Side-chain swaps in a minibinder against archaeal ribosomal protein eL18

An arginine stood near the start of a target helix, offering a binder both a positive charge and a long stalk to lean against. It belonged to the archaeal large ribosomal subunit protein eL18, and its partner here was a 67-residue minibinder of three helices.

Target sequence: MTRRNDKSNPRLAELIRLLKQTSRENEVEIWSDIASRLEKSRKNYAEVNVSKINRYAQEGETLIVPGKVLGSGVVEAGVTVAALSFSDAAVSKITEAKGQCISIEQLLSQNPKGSRTRILR

Starting binder sequence: DNKTQIKILERLIKVFEAIDDLKEMKFFIKEALNNAKQSKDPEIKELYYKQVGEMYQVFEKRKKAQQ

Here is the predicted structure of the unmutated complex.
């Protein structure tokens, strides 16, 4: 039994295409790295709780989760986090800490050169 | 350099049109609106507001089609 096609998300397909295109056109490797991770089976997607985000947050840095951000634990740092999706609890906690939740798509438009970004999984 | 951002913004419409979950579409519109409000470059700000308008039109058509 194969899990190769356990998703058929058209949004994800278009995002992967855009990431690869942007990586090539601007010579920014982080976007192709993210695209490669998202091309793999959904079982390989990150699931990161806000407690891990709190541990790894650095001032002026944007954390990119190639997957979903979950709301377990505490976050006190005002951090910008980009992901495919966020639980309602994660949004509440990050926002209450004066951080920001954005999509990977929005991060790409805001910061196409990938400055001060880091992948967290 | 605005040229790169303009290209990405133009291409993001395809990503938005590929979303079929109305809640997710609302999230994208909210993000685009926030980007417009925070943008310091008038050209980019205007593009974000135009994008928000286009997204709302797509969203309303999709919502009606799903009813």
């Amino acid at each position: 039994m194969t899990r190769r096609n356990d998703k058929s998300n058209p949004r994800l397909a278009e995002l992967i295409r855009l990431l690869k295109q942007t990586s090539r056109e601007n010579e920014v490797e982080i976007w192709s790295d993210i695209a490669s991770r998202l091309e793999k089976s959904r079982k390989n997607y990150a699931e990161v709780n806000v407690s891990k985000i709190n541990r790894y947050a650095q001032e002026g840095e944007t954390l990119i989760v190639p997957g979903k951000v979950l709301g377990s634990g505490v976050v006190e740092a005002g951090v910008t986090v980009a992901a495919l999706s966020f639980s309602d609890a994660a949004v509440s906690k990050i926002t209450e800490a004066k951080g920001q939740c954005i999509s990977i798509e929005q991060l790409l438009s805001q910061n196409p050169k990938g400055s001060r970004t880091r992948i967290l999984r | 350099d605005n040229k790169t951002q303009i290209k990405i913004l133009e291409r993001l419409i395809k990503v938005f049109e590929a979303i079929d979950d109305l809640k997710e579409m609302k999230f994208f519109i909210k993000e685009a609106l926030n980007n417009a409000k925070q943008s310091k470059d008038p050209e980019i700000k205007e593009l974000y507001y135009k994008q928000v308008g286009e997204m709302y039109q797509v969203f309303e058509k999709r919502k009606k089609a799903q009813q």

All complexes were modelled, so structures and binding outcomes alike are predictions, not measurements. Each trial was compared with the reference, the best design up to that point.

Trial 1 put lysine in place of Val15, which lay on the binder's first helix against target Glu14 and Glu105. The swap was predicted to be severely damaging, and the variant had no reliable bound arrangement. Despite the acidic neighbours, there was probably too little room for a long, charged side chain.

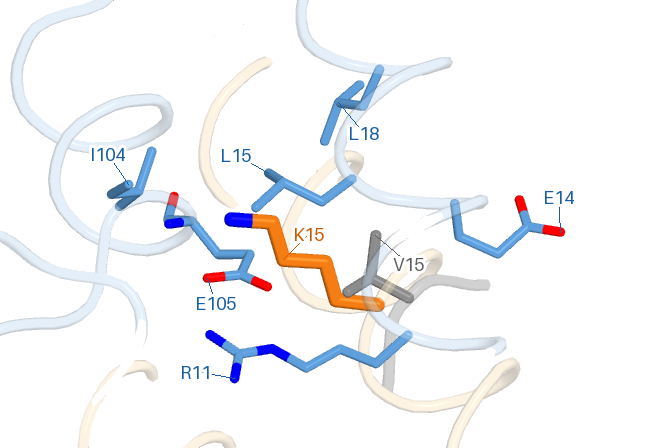
Lysine (orange) in place of binder Val15 (gray), overlaid on the starting pose, with target residues in blue, including Glu14, Leu18 and Glu105. Only one of the repeated predictions is pictured each time, with dashes for its possible hydrogen bonds; a bond that most other predictions lack is treated as absent in the text.

Trial 2 placed isoleucine at the position of binder Leu9, a first-helix residue that only grazed target Ser109. The modelled interaction got stronger, and this variant became the reference. Ile9 also just brushed Ser109. Elsewhere, binder Lys14 and Phe27 reached target Glu14 and Phe86 respectively, while binder Gln5 left target Pro112. The benefit may have come indirectly, through a small shift in how the helices sat.

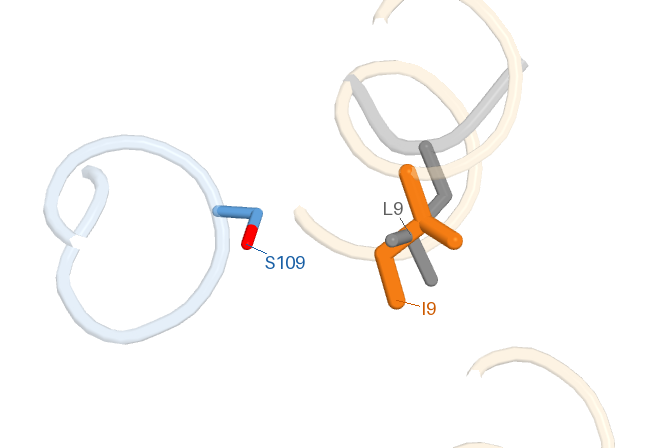
Isoleucine in place of binder Leu9, beside target Ser109.

In trial 3, tyrosine stood in place of Asn35 on the binder's second helix, where the amide had hydrogen-bonded to target Gln106 and Gln110. This was predicted to be tolerated, and the reference stayed. The ring rested on Gln110 and made neither bond, which suggested that those bonds contributed little.

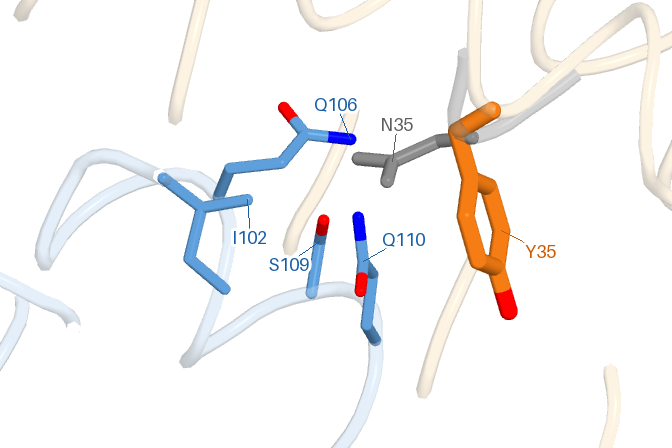
Tyrosine in place of binder Asn35, near target Gln106 and Gln110.

Trial 4 introduced leucine in place of binder Glu31. From the second helix, the glutamate had touched target Ile102 and Gln106 and hydrogen-bonded to both backbone and side chain of target Ser103. The swap was expected to hurt. Leucine kept only the Ile102 contact, and the likely cost was its inability to accept hydrogen bonds from Ser103.

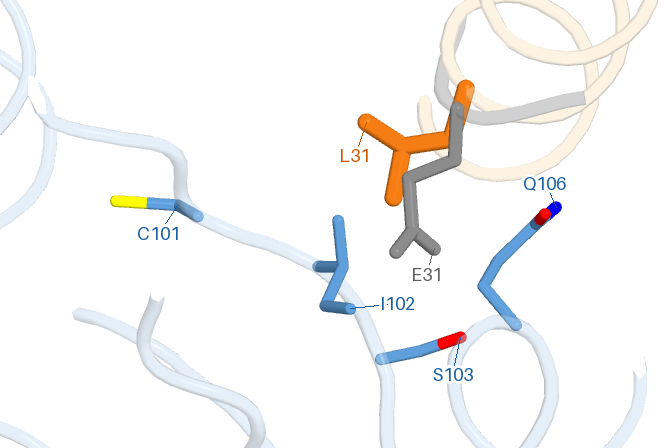
Leucine in place of binder Glu31, with target Ile102, Ser103 and Gln106.

Trial 5 had leucine in place of Thr4, early in the binder's first helix, where threonine hydrogen-bonded to target Asn26 and touched target Pro112. Predicted binding was about the same, so threonine remained. Leucine lay against both residues without the hydrogen bond, which therefore seemed dispensable.

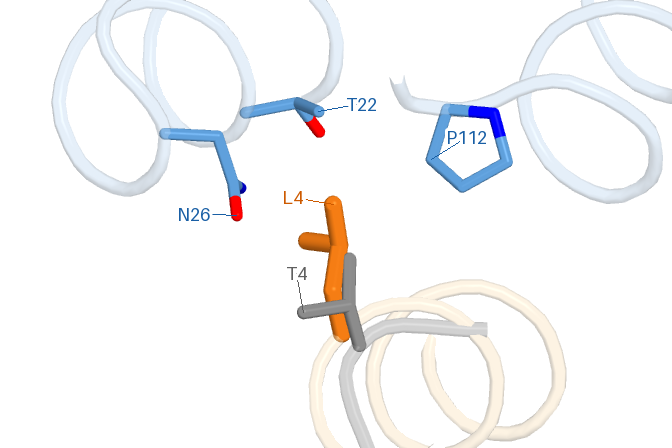
Leucine in place of binder Thr4, near target Asn26 and Pro112.

Trial 6 put tryptophan in place of binder Ile9, which had only glancing contact with target Ser109. The modelled interaction got far weaker, and no dependable placement of the binder emerged. The position had accommodated leucine and isoleucine, so the much larger indole may have crowded the binder's own helices or the interface.

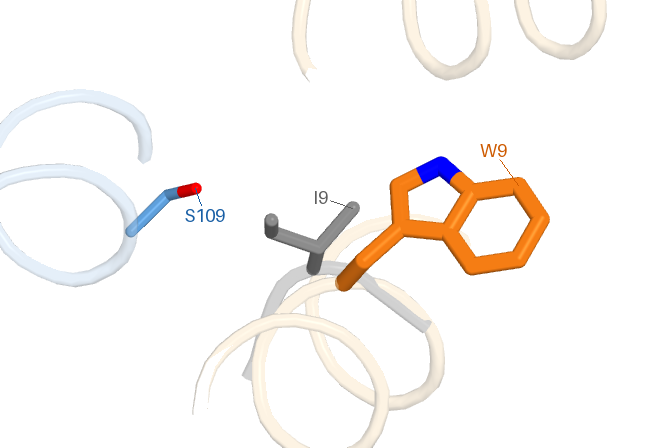
Tryptophan in place of binder Ile9, beside target Ser109.

Trial 7 moved to the binder's third helix, with alanine in place of Leu47, a residue without lasting contact with the target. The swap was predicted to be advantageous and was carried forward. Alanine did not engage the target either, while binder Thr4 lost its bond to target Asn26 and binder Phe27 left target Phe86. The contacts did not explain the gain.

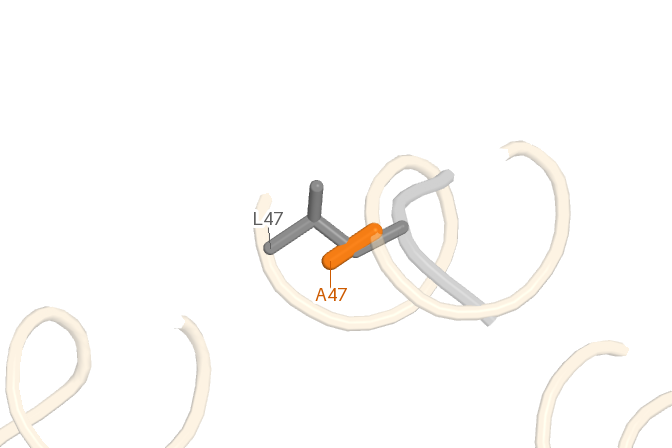
Alanine in place of binder Leu47, with no target residue near enough to show.

In trial 8, phenylalanine went in place of Ala32, which scarcely reached target Gln106 from the binder's second helix. This was expected to help, and Phe32 joined Ile9 and Ala47 in the reference. The ring settled against Gln106 with the other contacts unchanged, probably covering surface that a methyl group could not.

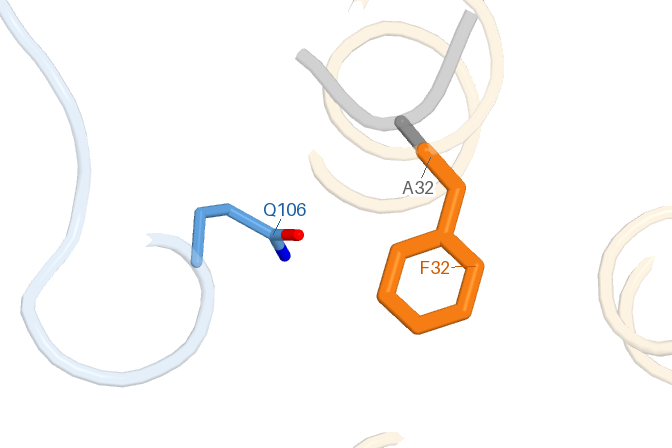
Phenylalanine in place of binder Ala32, next to target Gln106.

Trial 9 tested histidine in place of binder Thr4, which by then touched only target Pro112. The modelled interaction held roughly level, and the reference was kept. Histidine leaned on target Asn26 instead. As with leucine, the result pointed to a permissive position at the edge of the site.

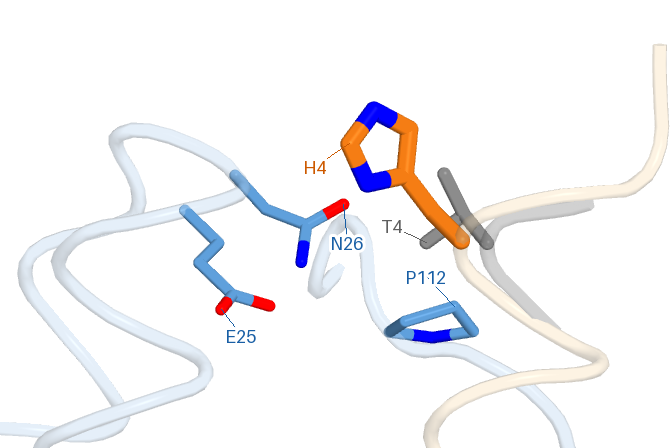
Histidine in place of binder Thr4, with target Glu25, Asn26 and Pro112.

Trial 10 put glutamine in place of Ile19, in the loop after the binder's first helix, where it rested on target Arg11. The prediction was that this would be damaging. Glutamine still touched the arginine, but binder Glu24 lost both its packing and its salt bridge there. Isoleucine may have held the arginine's stalk in position for that pairing.

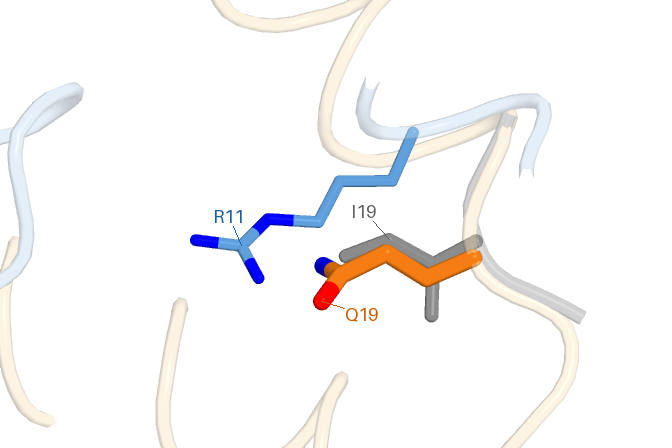
Glutamine in place of binder Ile19, beside target Arg11.

Trial 11 set serine in place of Phe28, whose ring on the binder's second helix lay against target Arg11 and Glu105. The modelled interaction got weaker. Serine made no persistent target contact, and binder Glu24 stopped packing against the arginine. A new contact between binder Val15 and target Leu15 apparently could not make up for the missing ring.

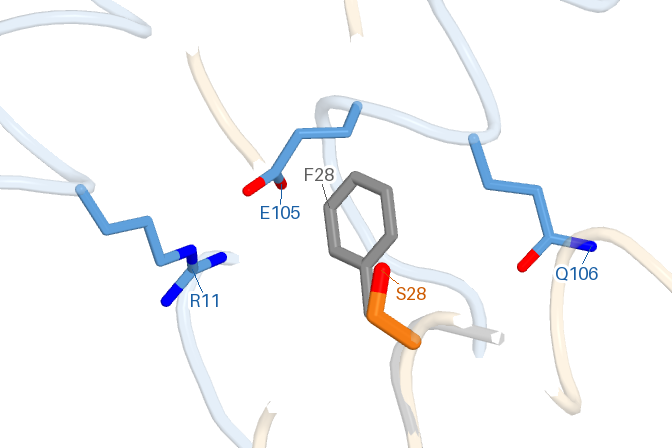
Serine in place of binder Phe28, with target Arg11, Glu105 and Gln106.

Trial 12 replaced the same ring beside target Arg11 and Glu105, with valine in place of binder Phe28. It was expected to hurt badly. Valine only skimmed the arginine, which gained a contact with binder Ala18 but again lost its packing with binder Glu24. Hydrophobicity without the ring's reach seemed insufficient, though the contacts left unclear why valine fared worse than serine.

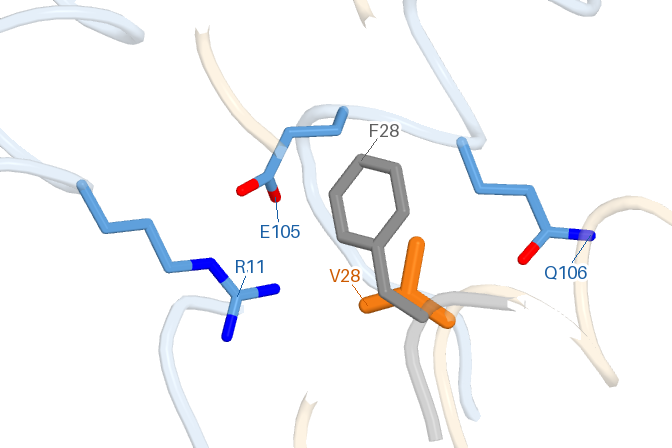
Valine in place of binder Phe28, with target Arg11, Glu105 and Gln106.

In trial 13, isoleucine stood in place of Tyr48, which reached from the binder's third helix to touch and hydrogen-bond to target Ser109. The swap was predicted to be tolerated but was not kept. Isoleucine made no sustained contact with the target, while binder Glu31 gained packing against target Ser103. The tyrosine's bond appeared to matter little.

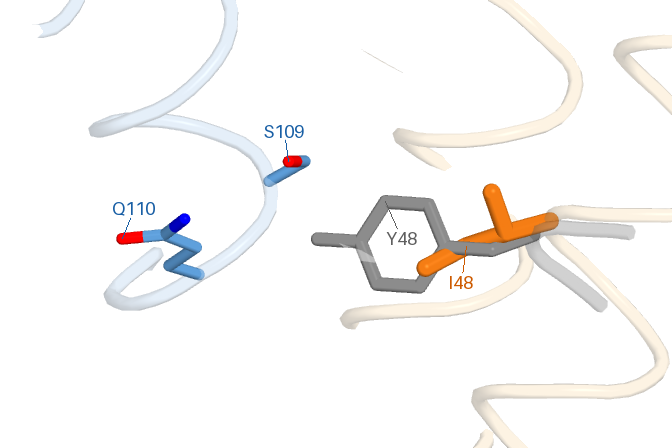
Isoleucine in place of binder Tyr48, near target Ser109 and Gln110.

Trial 14 introduced phenylalanine in place of Ala18, which met target Pro10 at the end of the binder's first helix. The result was a weaker modelled interaction. The ring touched target Pro10, Arg11 and Glu14, and binder Lys14 also reached that glutamate, but binder Glu24 and Phe28 both lost their packing on the arginine. The added bulk probably displaced more useful partners.

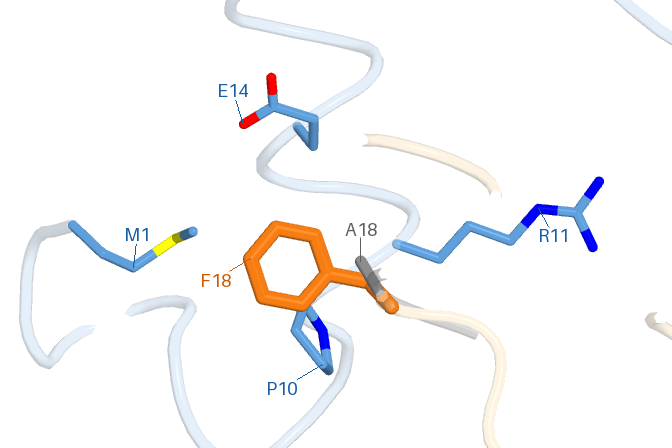
Phenylalanine in place of binder Ala18, with target Pro10, Arg11 and Glu14.

Trial 15 had serine in place of binder Asn35, the hydrogen-bond partner of target Gln106 and Gln110. It was expected neither to help nor to hurt, and asparagine stayed. Serine kept both bonds but gave up the packing against Gln110. Together with the tyrosine result, this suggested a position with little preference for size.

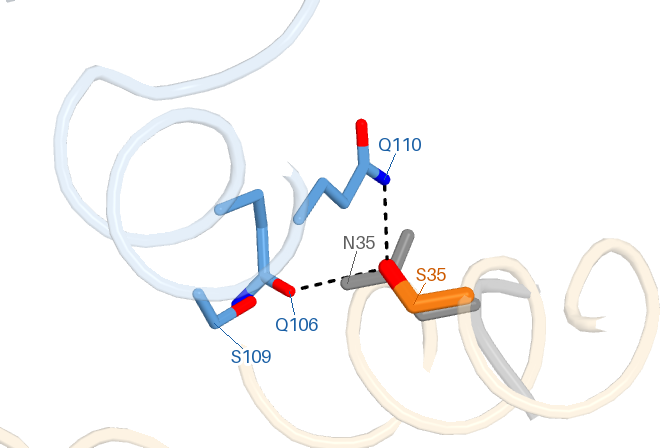
Serine in place of binder Asn35, near target Gln106, Ser109 and Gln110.

Trial 16 put histidine in place of Ile8, which nestled from the binder's first helix against target Leu108, Ser109 and Pro112. This was predicted to be highly damaging. Histidine kept Pro112 but left the other two and hydrogen-bonded to target Thr22. Binder Lys7 gained a salt bridge with target Glu25, while binder Leu12 came away from target Leu18. The new polar links were probably a poor exchange for hydrophobic packing.

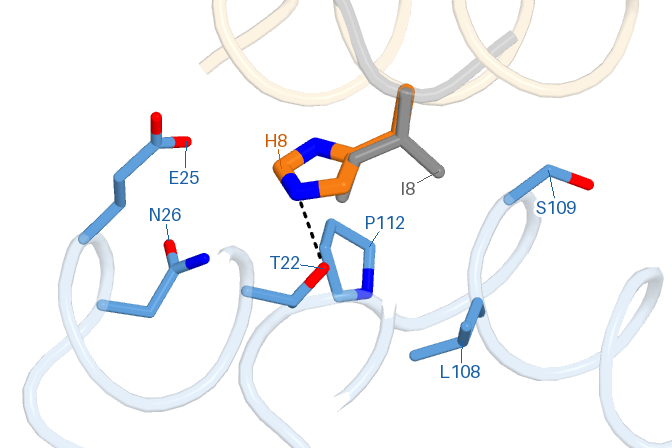
Histidine in place of binder Ile8, with target Thr22, Leu108, Ser109 and Pro112.

The best design overall was the reference set in trial 8, with isoleucine in place of Leu9, phenylalanine in place of Ala32 and alanine in place of Leu47. Its modelled interaction was far stronger than that of the start, and its interface was predicted with confidence.

Final binder sequence: DNKTQIKIIERLIKVFEAIDDLKEMKFFIKEFLNNAKQSKDPEIKEAYYKQVGEMYQVFEKRKKAQQ

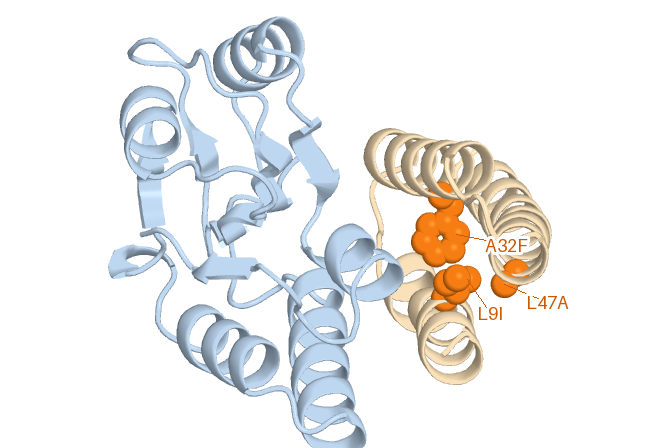
The final complex, with the target pale blue, the binder pale orange, and the changed side chains Ile9, Phe32 and Ala47 as orange spheres.

Against this target, the predictions favored aliphatic side chains on the binder's first helix: Ile8 on the patch around target Leu108 and Pro112, and a compact Val15 even between target glutamates. Around target Arg11, they favored the binder's hydrophobic Ile19 and aromatic Phe28, with a small Ala18 that apparently left room for Phe28 and the salt-bridging Glu24. They also preferred a hydrogen-bond acceptor, binder Glu31, at target Ser103 and a ring, binder Phe32, over target Gln106. Isoleucine at binder position 9 and alanine at 47 were favored despite little or no direct contact, while positions 4, 35 and 48 accepted the swaps tried. The binder changes to avoid, by these predictions, were polar or charged side chains at 8, 15 and 19, large rings at 9 and 18, a nonpolar residue at 31, and loss of the ring at 28.